Researcher: A phenylalanine on a strand, just past a loop ending in two isoleucines, marks this site on a bacterial DUF2914 domain-containing protein. The target sequence is: MCEGIKDHRPRDEAIVFSIRLGSIYCFTDFEPVPDKTNIYHRWFIRDKLRTERKLPVKPARWSTFSKIRLLKGDKGPWRVEITDQQGIIFQTLRFSVTD

The starting antibody Fv, with heavy and light chains each numbered sequentially, is: VH: QVQLVQSGAEVKKPGASVKVSCKASGYTFTNYYIHWVRQAPGQGLEWMGYIAPFKGDTNYHQNFKDRVTMTRDTSISTAYMELSRLRSDDTAVYYCARLGNQDPGGKIFEPWGQGTTVTVSS VL: DIVMSQSPSSLSASVGDRVTITCKSSQSLYRSKYGRNLLAWYQQKPGKSPKLLIYWASTRLSGVPDRFSGSGSGTDFTLTISSLQPEDFATYYCQQYYDLTTFGQGTKLEIK

A model of the two together, with the target as the first chain:
Amino acid sequence: MCEGIKDHRPRDEAIVFSIRLGSIYCFTDFEPVPDKTNIYHRWFIRDKLRTERKLPVKPARWSTFSKIRLLKGDKGPWRVEITDQQGIIFQTLRFSVTD
Amino acid sequence: QVQLVQSGAEVKKPGASVKVSCKASGYTFTNYYIHWVRQAPGQGLEWMGYIAPFKGDTNYHQNFKDRVTMTRDTSISTAYMELSRLRSDDTAVYYCARLGNQDPGGKIFEPWGQGTTVTVSS
Amino acid sequence: DIVMSQSPSSLSASVGDRVTITCKSSQSLYRSKYGRNLLAWYQQKPGKSPKLLIYWASTRLSGVPDRFSGSGSGTDFTLTISSLQPEDFATYYCQQYYDLTTFGQGTKLEIK
Repeated sequence: MCEGIKDHRPRDEAIVFSIRLGSIYCFTDFEPVPDKTNIYHRWFIRDKLRTERKLPVKPARWSTFSKIRLLKGDKGPWRVEITDQQGIIFQTLRFSVTD
Repeated sequence: QVQLVQSGAEVKKPGASVKVSCKASGYTFTNYYIHWVRQAPGQGLEWMGYIAPFKGDTNYHQNFKDRVTMTRDTSISTAYMELSRLRSDDTAVYYCARLGNQDPGGKIFEPWGQGTTVTVSS
Repeated sequence: DIVMSQSPSSLSASVGDRVTITCKSSQSLYRSKYGRNLLAWYQQKPGKSPKLLIYWASTRLSGVPDRFSGSGSGTDFTLTISSLQPEDFATYYCQQYYDLTTFGQGTKLEIK
């Protein structure tokens, strides 16, 4: 199961992070994992792919994470797409970065 | 308008290589995977692999793993598929397709390129 | 690879007929995390590239006529055309995208 982004609030409320945090983490937990495979965290800023992190997962349950280092100019709308090895999306997590 | 436009037909001899291009327009090229699928005359669709254009990461079906190379040039929004050591049973139409909508578990291939006929004969 | 078997291999029908094509997978395509079956249907006309009709087993792509419907779950899936039109003659493929991807062998629909 996908756990979401650190400081993620459930429900429909907008998630907002300060750029002063320096980094944002995305934690994902997968169950069941029937066979060893890879998943991806695809980080987008203003609808443009910023980084794509390949993360191995193993049976029977696996937790993993990635982070993005916030750079100058990284304010605005972000999303992380959690995908299988073919790029099919399990979940999209959206947030904003502000002052 | 989102489009994939492929290079023209090729005629090759056994043992040669072919490189097919797939030019994308109407969307942010690096945001979406490009898959390659072929279809031999009178046969069904056979998945070959994909490229993730952002970093150039690839994944190939085991049947093509040692003969196929997928690349891209992000400056011209173009993906490439090269198949080496061609055999007569590689005669097929080769398609590129975008891994479609970003919906969770959603659309698989949309749009497709028009196809590139590769004929391998002695 | 997950094996996809379509039936029939071909069929002939008249305009206005109801047509049913089936697809069976060698394992369940249900992904419990999404509550979805990871199966798609494509239409391919002679000399043309495939066109997506249905994904998630039953969701029509925007712009696909409502005479096309998909149903089924787990390992057994059906594409139905409720009132066949002249433009529907084509070959139809199912596709699994549960583990990598594989296609059914196709069903050729001929219209008289």

Modeller: Nothing here has been measured; the structures and all effects on binding are a model's predictions.

Researcher: What does heavy N31V in CDR-H1 do, paired with heavy Q102I in CDR-H3?

Modeller: Predicted affinity falls sharply. Heavy N31 rests on target F44 and hydrogen-bonds to the backbone of target D47 and L49, while its own backbone bonds to target R42. Heavy Q102 has no stable contact. Valine's lack of a side-chain amide is the likelier cause, but the edits come together and the variant cannot be placed reliably.

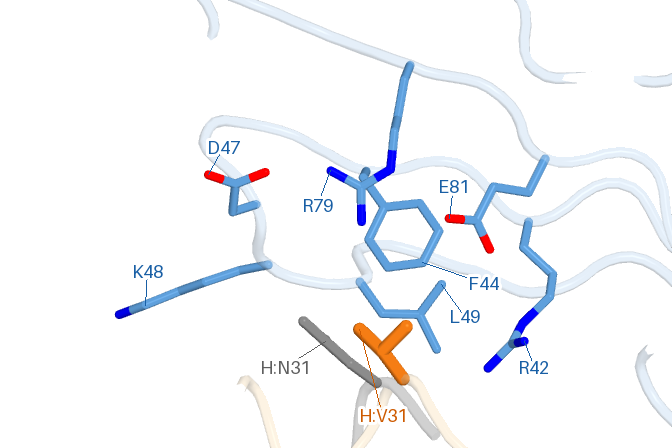
Heavy N31V, with the old side chain gray, the new one orange, and target residues including R42, F44, D47 and L49 blue. Only one of the repeated predictions is pictured each time, with dashes for its possible hydrogen bonds; the text counts only contacts that most of the models share.

Researcher: And heavy A52N, in CDR-H2?

Modeller: It is predicted to be helpful and becomes the running best. Alanine only grazes target E52, whereas asparagine hydrogen-bonds to it, which probably explains the gain. Elsewhere, heavy Y33 and light K33 gain bonds to the backbone of target Q85 and D29 respectively, while heavy G105 loses its bond to target I89.

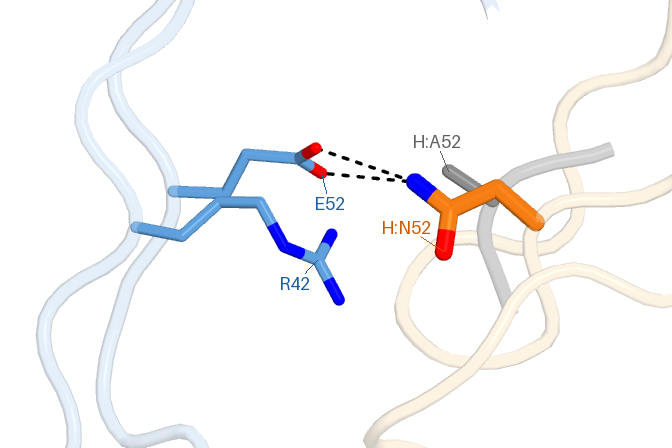
Heavy A52N beside target R42 and E52.

Researcher: Building on that, what about heavy Y33I in CDR-H1 with heavy L99Y in CDR-H3?

Modeller: That variant is far less likely to bind, by the model. Heavy Y33 lies against target Q86 and G87, and heavy L99 against target G87 and I88. No dependable pose emerges. Removing one ring and adding another may spoil the fit around this target loop.

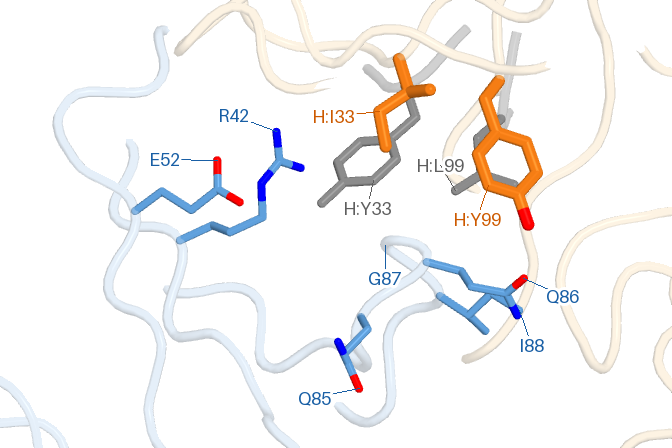
Heavy Y33I and L99Y near target Q85, Q86, G87 and I88.

Researcher: What about heavy L99W alone?

Modeller: Predicted affinity is lower. Tryptophan still touches target G87 and I88 and adds a hydrogen bond to the former's backbone, but heavy Y33 and light K33 lose their bonds to the target backbone. Its bulk may shift the surrounding interface.

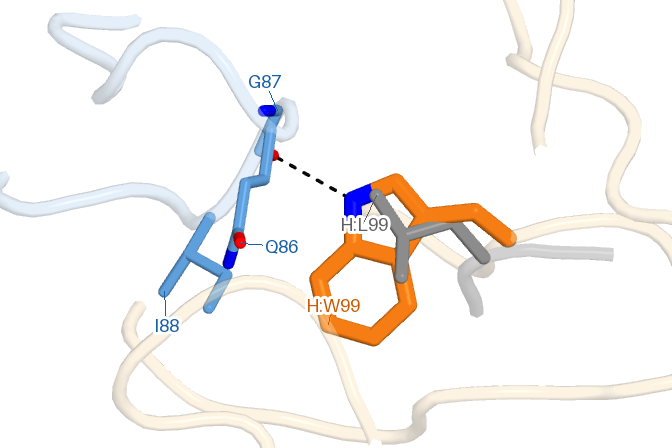
Heavy L99W with target Q86, G87 and I88.

Researcher: How does heavy D103F fare, further along CDR-H3?

Modeller: It is predicted to be very harmful. The aspartate only brushes target T92, and the variant has no trustworthy pose, so the contacts do not explain the drop.

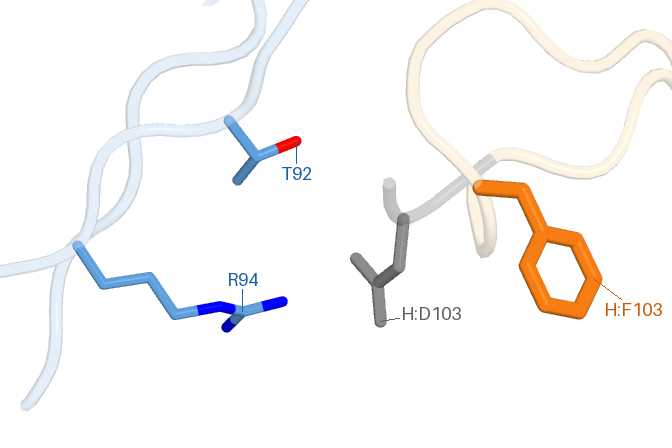
Heavy D103F overlaid on the earlier pose, near target T92 and R94.

Researcher: Suppose heavy F54L in CDR-H2 comes with light Y34G in CDR-L1.

Modeller: Predicted affinity falls steeply. Heavy F54 covers the target strand from L49 to E52, and light Y34 leans on target F90. The variant's placement is uncertain, but both edits remove aromatic surface, and either could be responsible.

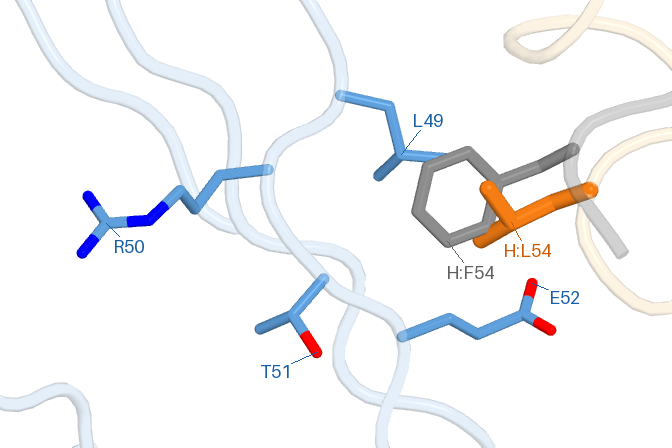
Heavy F54L beside target L49, R50, T51 and E52.

Researcher: And heavy N31Q with heavy F54R?

Modeller: By the model, binding is much less likely. With no reliable pose, I can only infer why: glutamine may overreach the target backbone at D47 and L49, and flexible, charged arginine may replace the ring poorly.

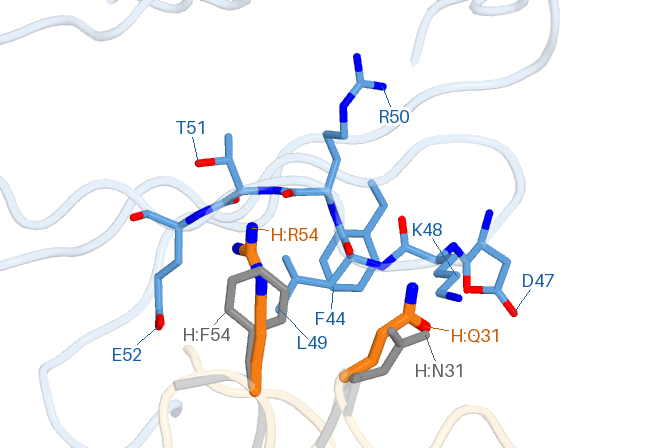
Heavy N31Q and F54R overlaid on the earlier pose, with target F44 and D47 through E52.

Researcher: What follows from heavy Y50F in CDR-H2 plus light Y98S in CDR-L3?

Modeller: Predicted affinity rises, and both edits join heavy A52N in the running best. Heavy F50 stays against target Q86 but gives up the hydroxyl's bond to the backbone of target Q85. Light S98 just reaches target Q86, where the tyrosine had no lasting contact. Among other shifts, heavy G105 regains its backbone bond to target I89, and light Y34 meets target I88. The interface may settle better overall, though neither edit can be credited alone.

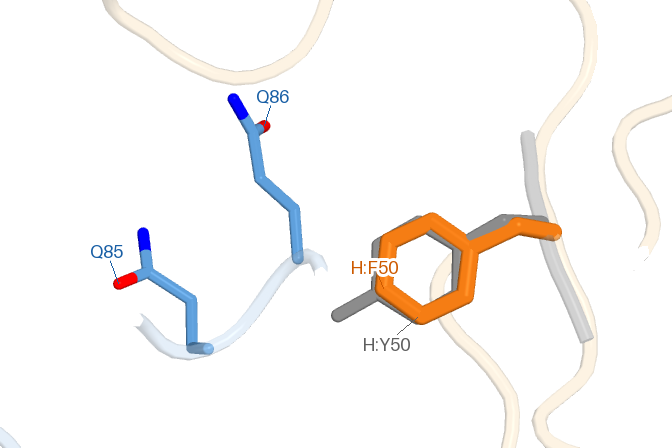
Heavy Y50F with target Q85 and Q86.

Researcher: What does heavy K55S do in CDR-H2?

Modeller: It is predicted to be harmless, with no clear gain, so the running best keeps lysine. That lysine lies along target E52 and hydrogen-bonds to its backbone, while serine hardly reaches it. Those contacts apparently add little.

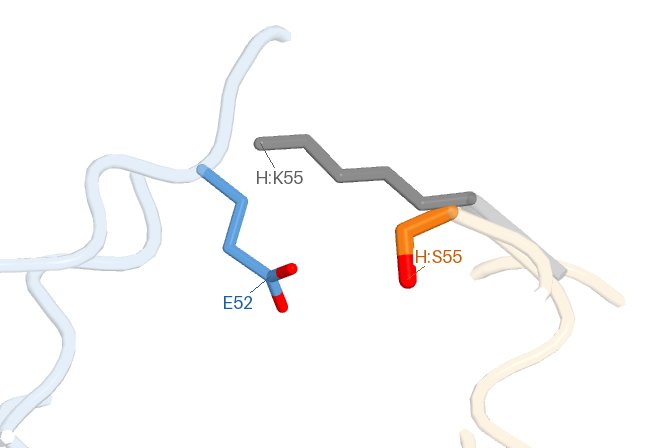
Heavy K55S beside target E52.

Researcher: And heavy G105V, in CDR-H3?

Modeller: Predicted affinity is far lower. The glycine bonds backbone to backbone with target I89, and the variant finds no convincing pose. A branched side chain may block that close approach or distort the loop.

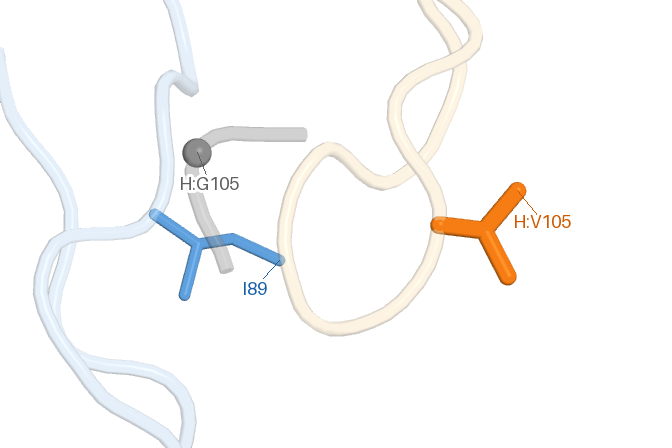
Heavy G105V overlaid on the earlier pose, next to target I89.

Researcher: How about heavy N31R by itself?

Modeller: That edit is predicted to be severely harmful. Asparagine's contacts with target R42, F44, D47 and L49 give way to an uncertain pose. Here the position is isolated, suggesting it needs a short amide, which also fits the valine and glutamine variants.

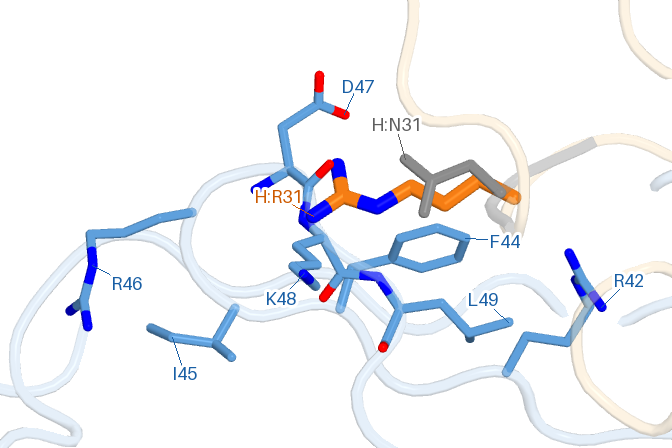
Heavy N31R overlaid on the earlier pose, among target R42, F44, D47 and L49.

Researcher: What of heavy Y33Q together with heavy K55R?

Modeller: The pair is much less likely to bind, by the model, and cannot be positioned with confidence. Since serine is tolerated at heavy 55, I suspect the loss of the heavy Y33 ring from target Q86 and G87, although arginine may carry its own cost.

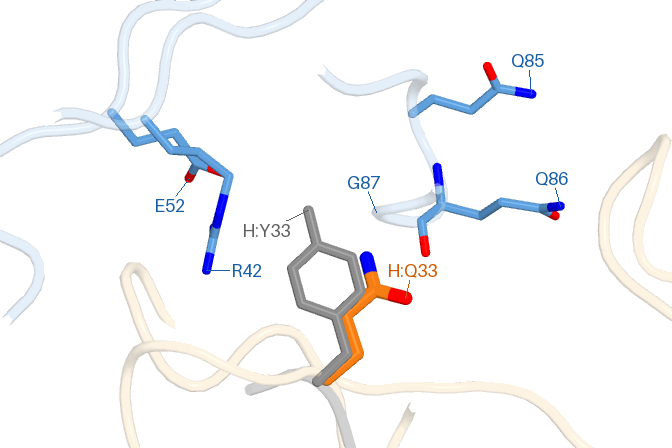
Heavy Y33Q overlaid on the earlier pose, near target Q85, Q86 and G87.

Researcher: And heavy N31Q combined with heavy F54L?

Modeller: Predicted affinity falls a long way. No secure pose remains to show contacts with target F44 or the strand from L49 to E52. Both edits preserve chemical class, so length or shape probably matters in at least one position.

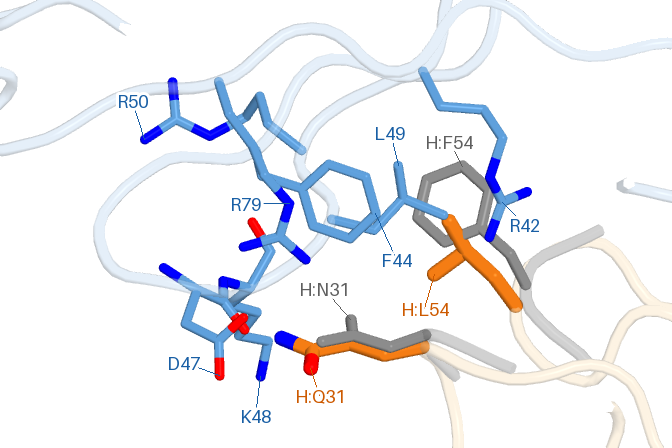
Heavy N31Q and F54L overlaid on the earlier pose, with target R42, F44, D47, L49 and R50.

Researcher: What happens with heavy N101D, in CDR-H3?

Modeller: It is predicted to be harmful. Asparagine sits against target I89, while aspartate only skims it. Their sizes are similar, so the likely cost is a charge beside a hydrophobic side chain.

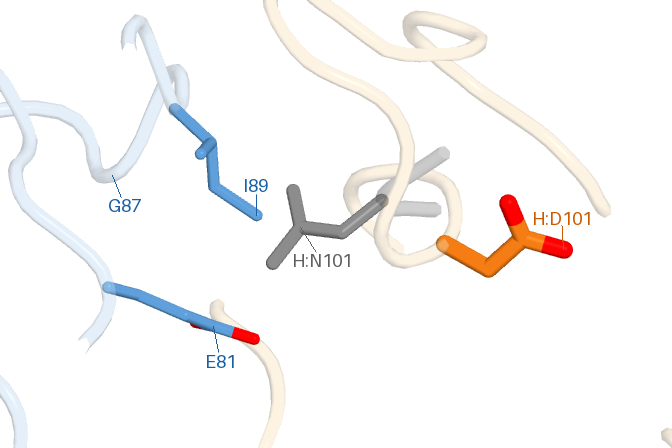
Heavy N101D near target E81, G87 and I89.

Researcher: And heavy N101K, alongside heavy F54W?

Modeller: Predicted affinity is much lower. Tryptophan covers the same target strand as phenylalanine, but lysine loses the contact with target I89. That fits a dislike of either charge at heavy 101, though the larger ring may contribute.

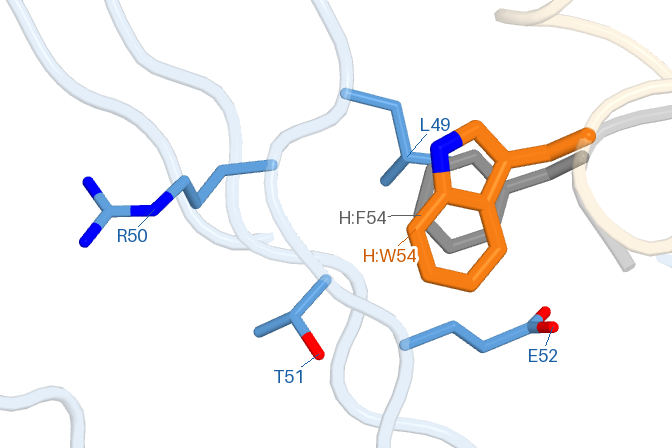
Heavy F54W with target L49, R50, T51 and E52.

Researcher: What about light K33L with light Y34P, in CDR-L1?

Modeller: Predicted affinity is higher, and both edits are carried forward. Light K33 touches target F90, whereas leucine nestles against target I5, F30 and F90. Proline keeps the tyrosine's contact with target F90 but drops those with target I88 and I89, along with a hydrogen bond to target D84. Light R31 now forms a salt bridge with that aspartate. Better hydrophobic coverage and the new charge pair plausibly outweigh the losses, but the edits' shares are unknown.

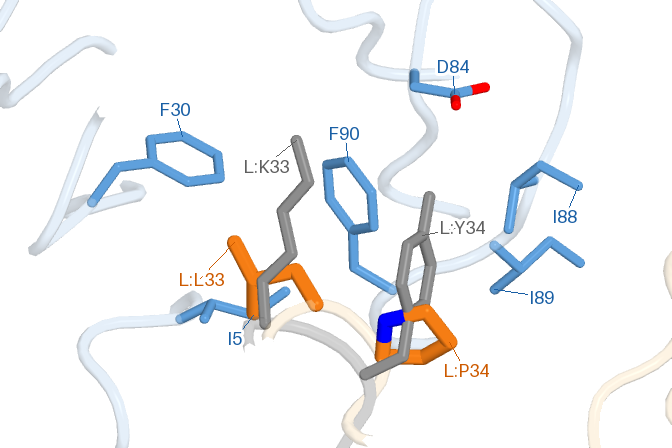
Light K33L and Y34P with target I5, F30, D84, I88, I89 and F90.

Researcher: Which variant ranks highest overall?

Modeller: That one, carrying heavy Y50F and A52N with light K33L, Y34P and Y98S. Its predicted affinity is far higher than the start's, and its modelled interface is moderately confident. Its sequence is: VH: QVQLVQSGAEVKKPGASVKVSCKASGYTFTNYYIHWVRQAPGQGLEWMGFINPFKGDTNYHQNFKDRVTMTRDTSISTAYMELSRLRSDDTAVYYCARLGNQDPGGKIFEPWGQGTTVTVSS VL: DIVMSQSPSSLSASVGDRVTITCKSSQSLYRSLPGRNLLAWYQQKPGKSPKLLIYWASTRLSGVPDRFSGSGSGTDFTLTISSLQPEDFATYYCQQYSDLTTFGQGTKLEIK

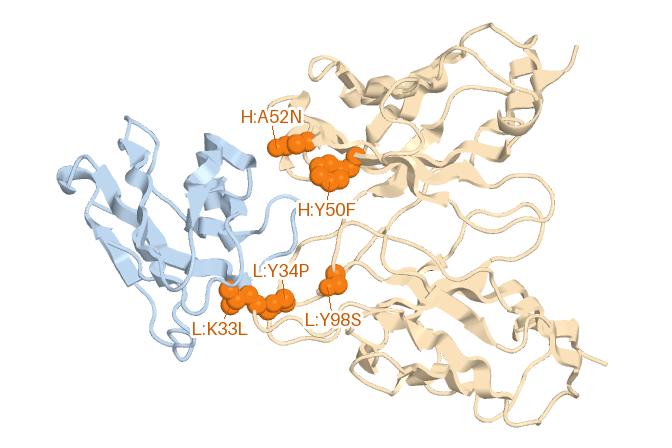
The final complex, with the target pale blue, the binder pale orange, and side chains that differ from the start as orange spheres.

Researcher: So what does this target want from a binder?

Modeller: The predictions favor short amides at heavy 31, for the target backbone at D47 and L49, and at heavy 52, for target E52. They favor leucine at heavy 99 by target G87, neutral asparagine at heavy 101 by target I89, and glycine at heavy 105.

Paired edits suggest, less firmly, tyrosine at heavy 33 and phenylalanine at heavy 50 around target Q86, phenylalanine at heavy 54 on the strand, and nonpolar residues at light 33 and 34 around target F90. Heavy 55 tolerates serine.

The changes to avoid, by the model, are replacing heavy N31, removing the rings at heavy 33 or 54, adding bulk at heavy 99, 103 or 105, and putting a charge at heavy 101.